# Editing a minibinder against flagellar protein FlgN

The target is FlgN from Bdellovibrionales, possibly a single domain of it: MKQKIFDKLVKNLEDLTKQYRMLLDCVRKEKEFLIQSNLEKLNENNVLKEQLLMRIRSLDGLRVNYAAELAQIVGADAVQPRLLDISKRIGGGEGDRLRSIHSTLEIVTTRLVQINKDNATYAESGIQTIGNAMENLKETLMGQKTYKKKGGYQQGPDKSGHFVSKEA

The starting binder has 64 residues: MSEEERERGERIIKEIEELGAQGPPEEFEALKREFLVFFNALRLAAYIKNLLSANERFLEELTS

Co-folded model of the target and the binder:
Amino acid sequence: MKQKIFDKLVKNLEDLTKQYRMLLDCVRKEKEFLIQSNLEKLNENNVLKEQLLMRIRSLDGLRVNYAAELAQIVGADAVQPRLLDISKRIGGGEGDRLRSIHSTLEIVTTRLVQINKDNATYAESGIQTIGNAMENLKETLMGQKTYKKKGGYQQGPDKSGHFVSKEA
Amino acid sequence: MSEEERERGERIIKEIEELGAQGPPEEFEALKREFLVFFNALRLAAYIKNLLSANERFLEELTS
């Protein structure tokens, strides 16, 4: 029972680590595309990022269950399991294995946090720029409607259109 | 991404679509495409943040 759930958790965490490393590569490339304003590559990267996140969500659901089950077996907090707590209670080579996995996960996820935060700031700036561009386009559209209407009146046969506005 | 940010983004998409129906469709379609790329990036960044927050607790060491 304990050995089986330990093996499942280790496999799950190794798979999760692989997906997090792929996600890290994805967000590093995203940062490059954001700086370059490469919208085509950003769109392609968004598709890949979403696929990775769907896999990570699935693995994370399994992690929650396996970690809680193993924590209960070893007498750790099963409601909010912590990997280092489980590692300490298992001890020995199995504990060392979990500590090694913890170290790798912490490094990858710490890097992900920082780069993802930077990327979010860049994306927010892009949205603000588009908001401004939309307002300018709205003003141009309104101006075009006004210009066509004034142009039609000025080219019409109405001679009452002489303007005092010749003054500077 | 907060609920306010999500709602604002959805309103902007709808507004671009409405303006595209009234004005030059090429310009508004290009603007919509650009907006969707950034909005999706921001939405996915928020999702990553939530996933990482849950993982952070799992990886956290208790000091007692």
């Amino acid at each position: 029972m304990k050995q089986k759930i330990f093996d499942k958790l280790v496999k799950n965490l190794e798979d999760l680590t692989k997906q997090y490393r792929m996600l890290l590569d994805c967000v590093r490339k995203e940062k490059e595309f954001l700086i370059q304003s490469n919208l085509e590559k950003l769109n392609e990267n968004n598709v890949l990022k979403e696929q990775l996140l769907m896999r990570i969500r699935s693995l994370d659901g399994l992690r929650v269950n396996y970690a809680a089950e193993l924590a209960q077996i070893v007498g750790a907090d099963a409601v909010q399991p912590r990997l280092l707590d489980i590692s300490k209670r298992i001890g020995g080579g199995e504990g060392d294995r979990l500590r090694s996995i913890h170290s790798t996960l912490e490094i990858v996820t710490t890097r992900l946090v920082q780069i993802n935060k930077d990327n979010a700031t860049y994306a927010e700036s892009g949205i603000q720029t588009i908001g401004n561009a939309m307002e300018n386009l709205k003003e141009t559209l309104m101006g075009q409607k006004t210009y066509k209407k004034k142009g039609g009146y000025q080219q019409g046969p109405d001679k009452s259109g002489h303007f005092v506005s010749k003054e500077a | 991404m907060s609920e306010e940010e999500r709602e604002r983004g959805e309103r902007i998409i709808k507004e671009i679509e409405e303006l595209g129906a009234q004005g030059p469709p090429e310009e508004f379609e290009a603007l919509k495409r650009e907006f969707l790329v950034f909005f999706n990036a921001l939405r996915l960044a928020a999702y990553i943040k939530n996933l990482l927050s849950a993982n952070e607790r799992f990886l956290e060491e208790l000091t007692s």

The site is long and mostly helical. The binder's second helix runs from a hydrophobic patch around target L39, I127 and I130, past target E50 and Y20, to a loop bearing target R82 and L83. Its first helix lies near target M134 and K138.

All structures and changes in binding here are computed, and none is measured. Each round edits the parent sequence, meaning the best binder so far. Residues belong to the binder unless marked as the target's.

## Round 1

N55 rests on target Y20, and L59 on target H102 and L105. What do N55W and L59S do?

Prediction: The pair is neutral, so the parent sequence stays. W55 reaches target L13, R63, L105 and T109, and both new residues hydrogen-bond to target E106. Packing lost at position 59 may cancel these gains.

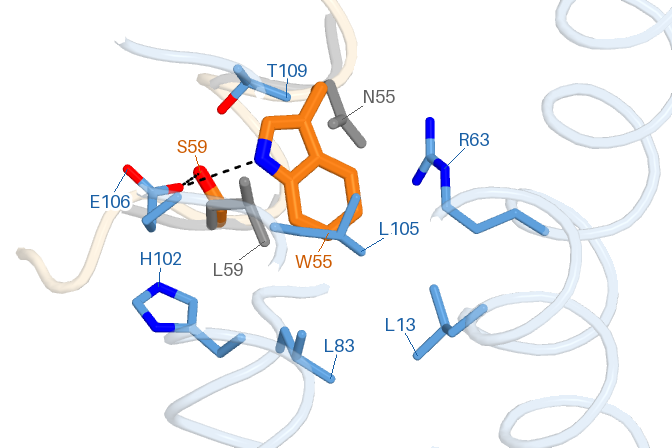
N55W and L59S near target R63, H102 and E106, with old side chains gray, new ones orange and target residues blue. Each close-up shows one of several predicted models, with close polar atoms joined by dashes; a bond that most other predictions lack is treated as absent in the text.

## Round 2

N40 grazes target N46, and L59 meets target H102 and L105. How do N40Y and L59M fare?

Prediction: They are harmless but are not kept. Y40 hydrogen-bonds to target E50 and M59 adds target E106. R43 loses its salt bridge to target E50, suggesting an even trade.

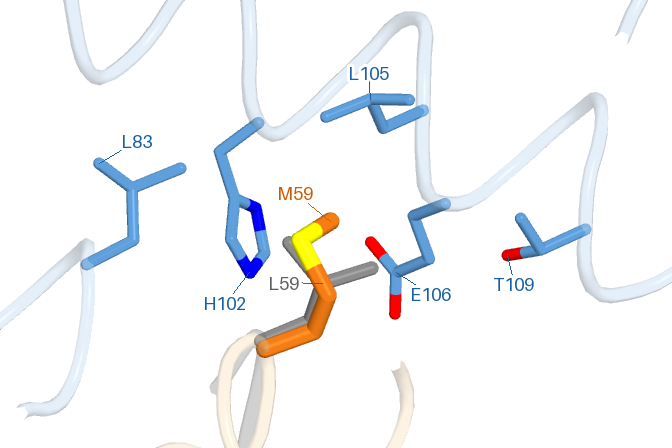
L59M beside target H102, L105 and E106.

## Round 3

P24 brushes target L141, while L42 lies against target A120, A123 and E124. What follows from P24A and L42M?

Prediction: The modelled interface improves, and both edits enter the parent sequence. M42 keeps the same neighbours and A24 has no stable contact. Elsewhere, F38 gains target L42 and E60 forms a salt bridge with target R82. Flexible methionine may let the helix settle, but neither edit is tested alone.

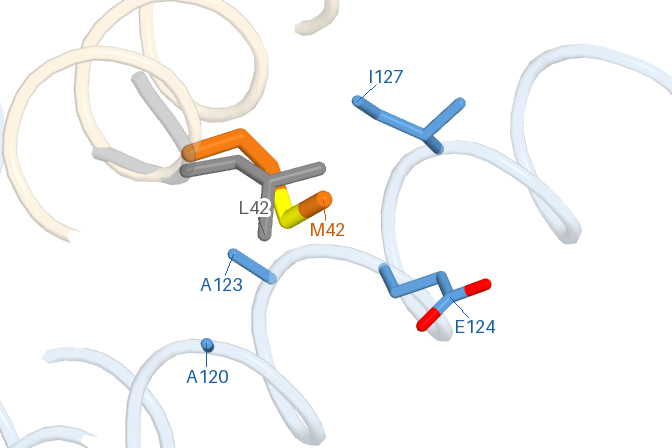
L42M against target A120, A123 and E124.

## Round 4

L19 touches target M134 and K138, and I48 sits among target L23, K49, L53 and N116. What about L19F with I48V?

Prediction: The pair is deleterious and is dropped. F19 loses target M134, and the shorter V48 loses target L23 and K49. Looser packing is the likely cost.

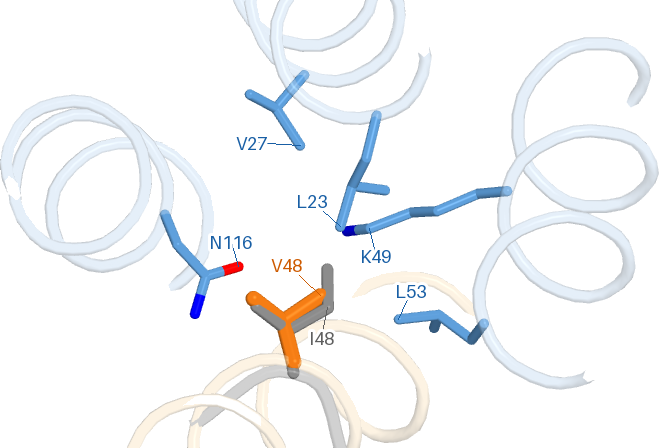
I48V among target L23, K49, L53 and N116.

## Round 5

G23 skims target L141, and F38 fills the hydrophobic patch that includes target L34, L39, I127 and I130. What do G23M and F38W bring?

Prediction: The variant is inferior by the score. M23 finds target L137, but W38 loses target I127. The larger ring may fit poorly, or the loop may miss glycine's flexibility.

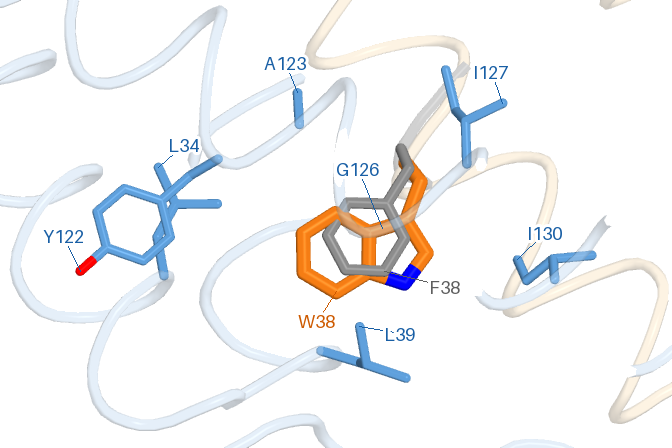
F38W beside target L34, L39, I127 and I130.

## Round 6

E34 lies on target L39 and I130, and L62 on target R82. What changes with E34N and L62H?

Prediction: The effect is neutral, and the parent sequence stands. N34 gives up target I130 while H62 retains target R82, so both positions appear somewhat tolerant.

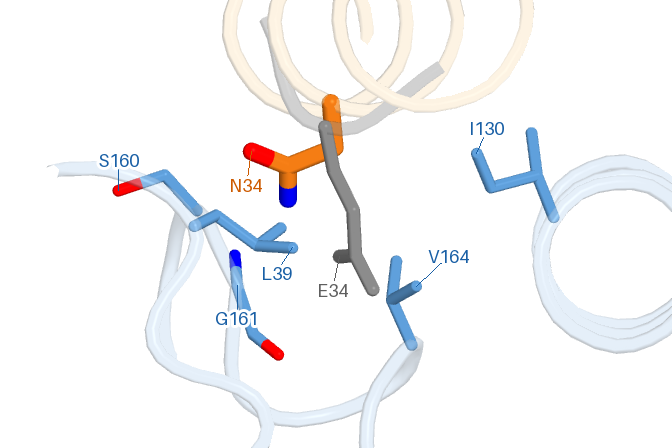
E34N near target L39 and I130.

## Round 7

I12 has no lasting contact, while L52 nestles against target T109, L112 and V113. How do I12N and L52R compare?

Prediction: The modelled interface deteriorates. R52 forms a salt bridge with target E106 but leaves target T109 and L112, probably a poor exchange for nonpolar packing. N12 still has no stable partner, though it could disturb the binder's own fold.

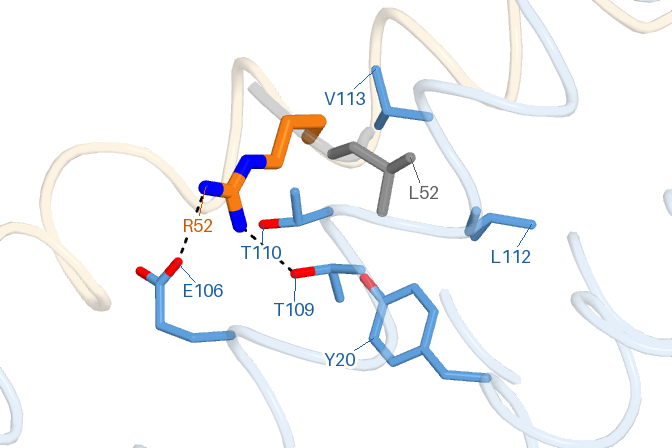
L52R among target E106, T109, L112 and V113.

## Round 8

L31 meets target A133 and M134, and I48 meets target L23, K49, L53 and N116. What if L31M accompanies I48V?

Prediction: Together they are neutral and are not adopted. M31 adds target I130 and L137, while V48 sheds the same contacts as in round 4. Either M31 compensates, or L19F causes most of that round's decline.

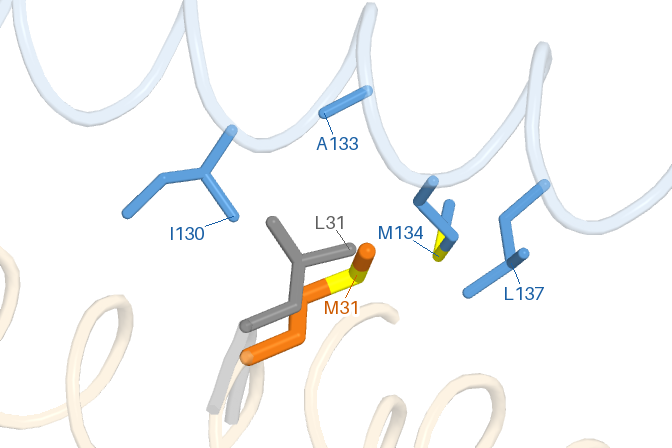
L31M beside target I130, A133, M134 and L137.

## Round 9

L19 touches target M134 and K138, F28 target L137, F38 the hydrophobic patch, and L59 target H102 and L105. What comes of L19Q, F28H, F38E and L59I?

Prediction: The set is severely harmful, and the binder cannot be placed reliably. Burying a charge at position 38 is a plausible cause, but there are no dependable contacts to confirm it.

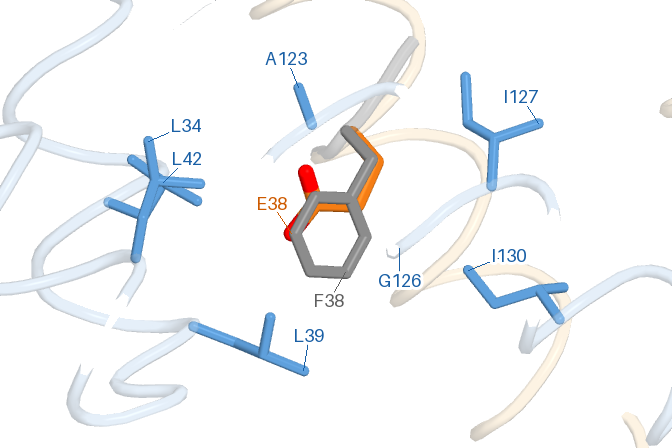
F38E, overlaid on the parent sequence's pose, near target L34, L39 and I130.

## Round 10

G23 skims target L141, L52 meets target T109, L112 and V113, and N55 meets target Y20. F58 sits among target L13, R63, A67 and L83. What do G23F, L52I, N55Q and F58G do?

Prediction: They are deleterious. F23 reaches target L141 and K145, and I52 and Q55 both engage target Y20. However, G58 vacates its pocket and loses a backbone hydrogen bond to target L83, which probably outweighs those gains.

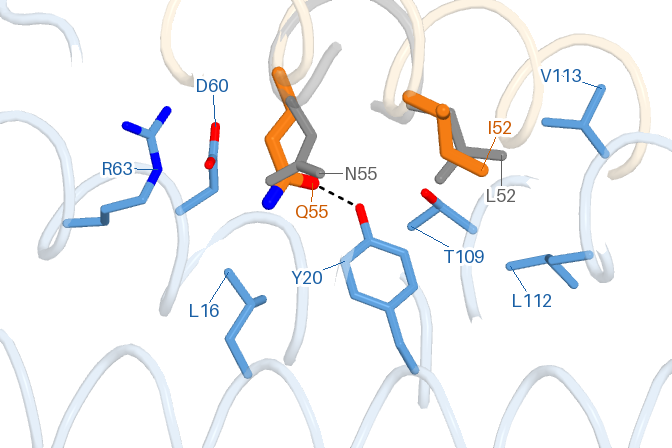
L52I and N55Q near target Y20, D60 and V113.

## Round 11

F28 touches target L137, F38 the hydrophobic patch, and E61 target L84, while R43 pairs with target E50. What happens with F28E, F38H, R43P and E61S?

Prediction: The variant is far inferior by the score, and its placement is uncertain. Polar replacements for the phenylalanines and a proline inside a helix are all possible causes.

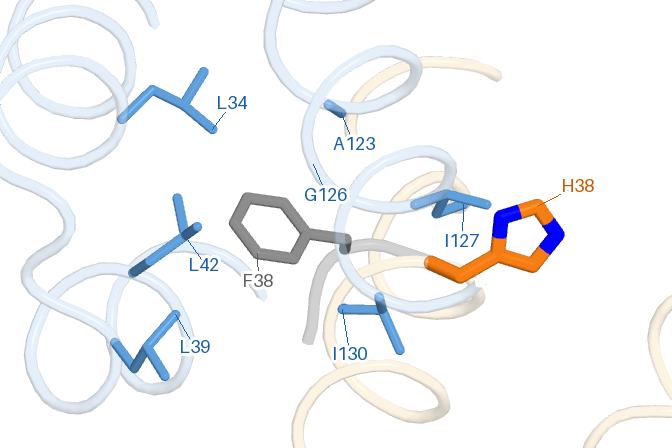
F38H, overlaid on the parent sequence's pose, near target L39, I127 and I130.

## Round 12

F28 rests on target L137, Y47 on target L53, and E61 on target L84. L51 hardly reaches target Y20, L53, I56 and R57. How do F28W, Y47E, L51F and E61I fare?

Prediction: The set is beneficial, and all four edits join the parent sequence. W28 spreads over target M134, L137, K138 and L141, and F51 over target Y20, I56, R57 and D60. E47 forms a salt bridge with target R57, and I61 meets target E106. Larger rings filling spare room and a matched charge probably help, though the credit cannot be divided.

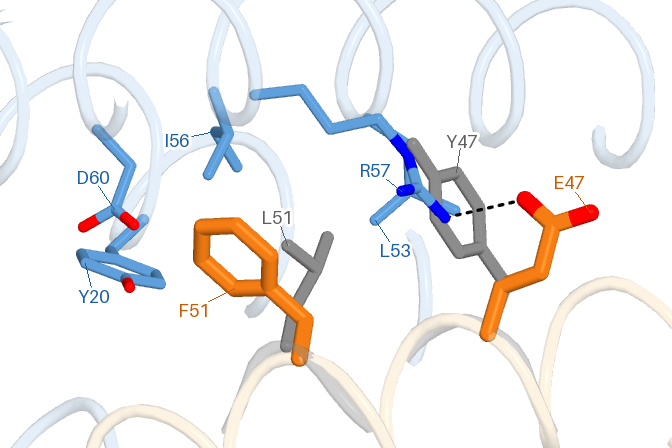
L51F and Y47E beside target Y20, I56 and R57.

## Round 13

A45 lies against target A120 and hydrogen-bonds to target N116, while F58 occupies the pocket by target L13 and L83. What about A45V with F58Q?

Prediction: The modelled interface deteriorates sharply and the binder shifts. Q58 trades the pocket for a hydrogen bond to target R63, and V45 adds target N119. Lost aromatic packing and crowding by valine may both contribute.

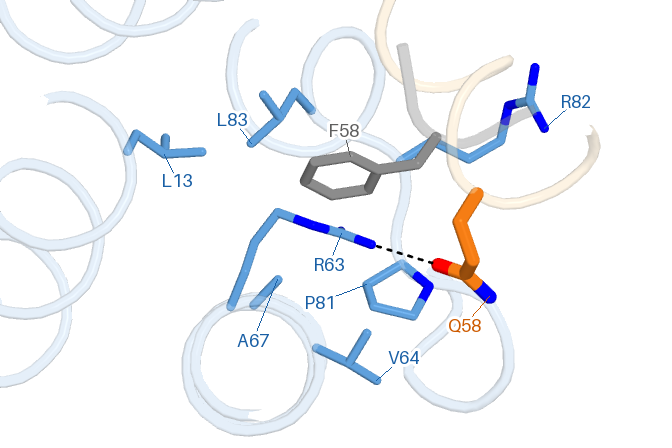
F58Q among target L13, R63, A67 and L83.

## Round 14

W28 covers target M134, L137, K138 and L141, and N55 now hydrogen-bonds to target R63. What follows from W28F and N55M?

Prediction: This pair is harmful. F28 loses target M134 and K138, and M55 exchanges the hydrogen bond for contact with target Y20 and T109. Either loss could explain the decline.

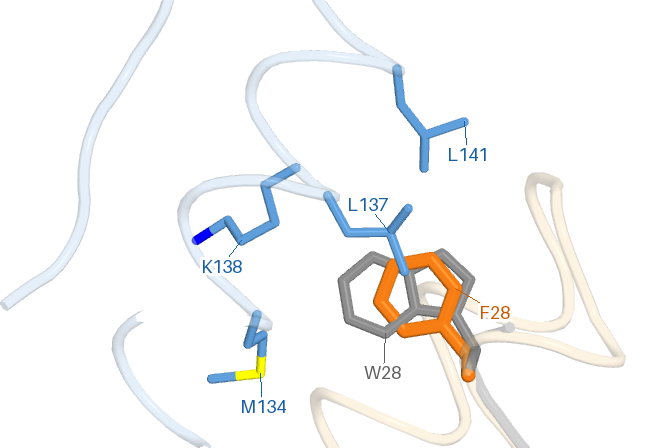
W28F beside target M134, L137, K138 and L141.

## Round 15

F38 fills the hydrophobic patch, and N55 bonds to target R63. What if F38Q accompanies N55M?

Prediction: The result is strongly deleterious. Q38 retains only target I127 and I130. Since M55 makes the same contacts as in round 14, the steeper fall points to the missing ring at position 38.

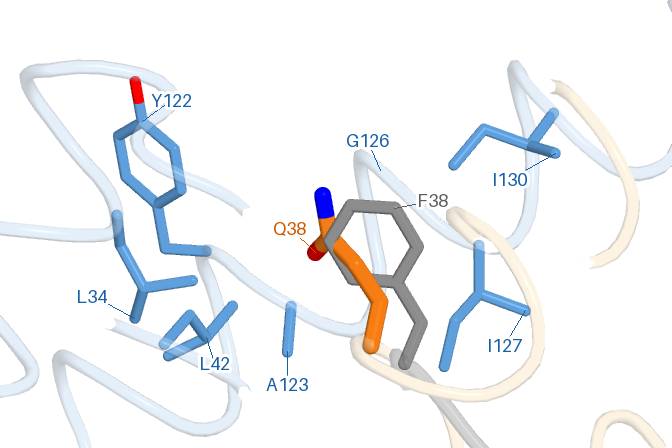
F38Q near target L34, I127 and I130.

## Round 16

E27 touches target L137, while R43, E47 and E60 pair with target E50, R57 and R82, respectively. What do E27K, R43T, E47L and E60D do?

Prediction: By the score, the variant is far inferior. The binder shifts and those salt bridges vanish, although K27 retains target L137. Lost charge pairing is a likely cause, with aspartate at position 60 perhaps too short to replace glutamate.

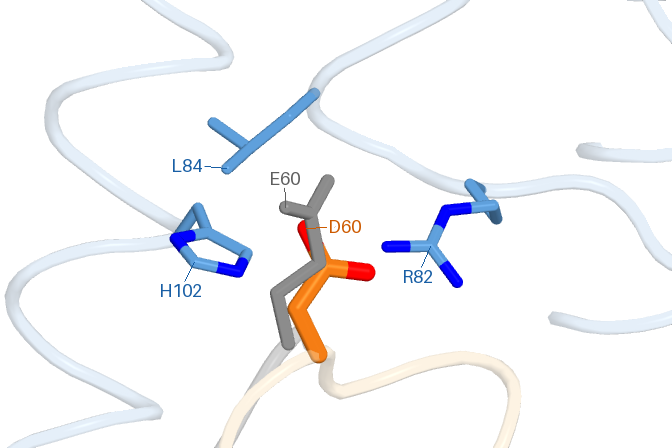
E60D near target R82, L84 and H102.

## Round 17

A24 touches target L141, N55 bonds to target R63, and R43 and E60 pair with target E50 and R82. How do A24S, R43Y, N55H and E60L fare?

Prediction: They are very harmful. H55 engages target Y20 and D60, but S24 and Y43 have no stable partners and L60 only grazes target R82. As in round 16, the lost salt bridges may be responsible.

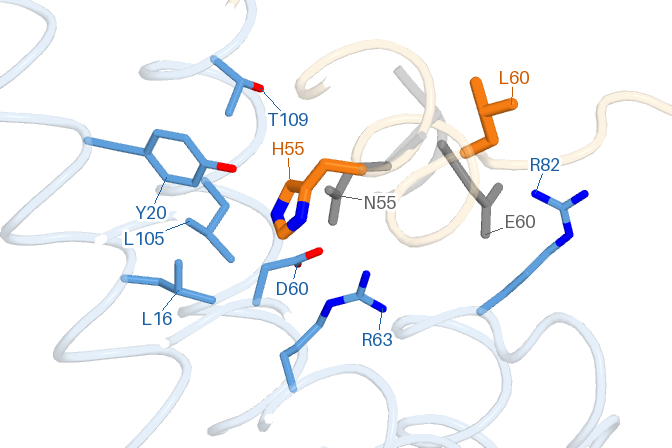
N55H and E60L near target Y20, D60, R63 and R82.

## What FlgN wants from a binder

The best design comes from round 12 and carries P24A, F28W, L42M, Y47E, L51F and E61I. It is far superior to the start by the score, and its interface is predicted with confidence.

Its sequence is: MSEEERERGERIIKEIEELGAQGAPEEWEALKREFLVFFNAMRLAAEIKNFLSANERFLEILTS

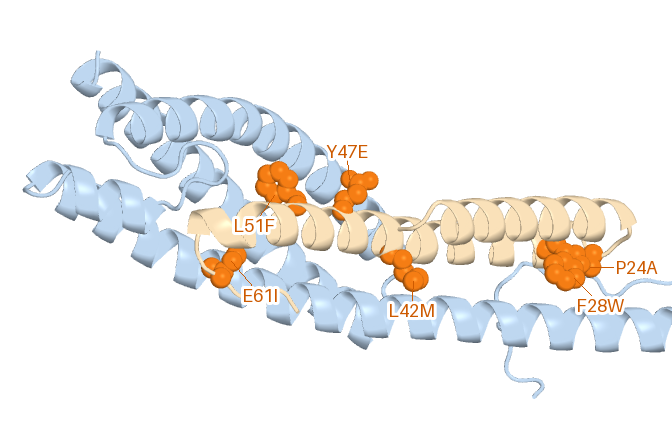
The final complex, with the target pale blue, the binder pale orange and the changed side chains as orange spheres.

The predictions favor aromatic anchors along the second helix: F38 in the patch around target L39 and I130, F58 by target L13 and L83, W28 over target M134 and L137, and F51 by target Y20 and I56. Between them, they favor nonpolar M42, I48 and L52 and a small A45. The preferred polar residues are R43, E47 and E60, opposite target E50, R57 and R82, with N55 bonding to target R63.

Variants fare worse in the predictions when they replace F38 with a polar residue or tryptophan, remove the ring at position 58, put arginine at position 52 or proline in the helix, or give up several salt bridges together. Because every round combines edits, these preferences for single positions remain inferences.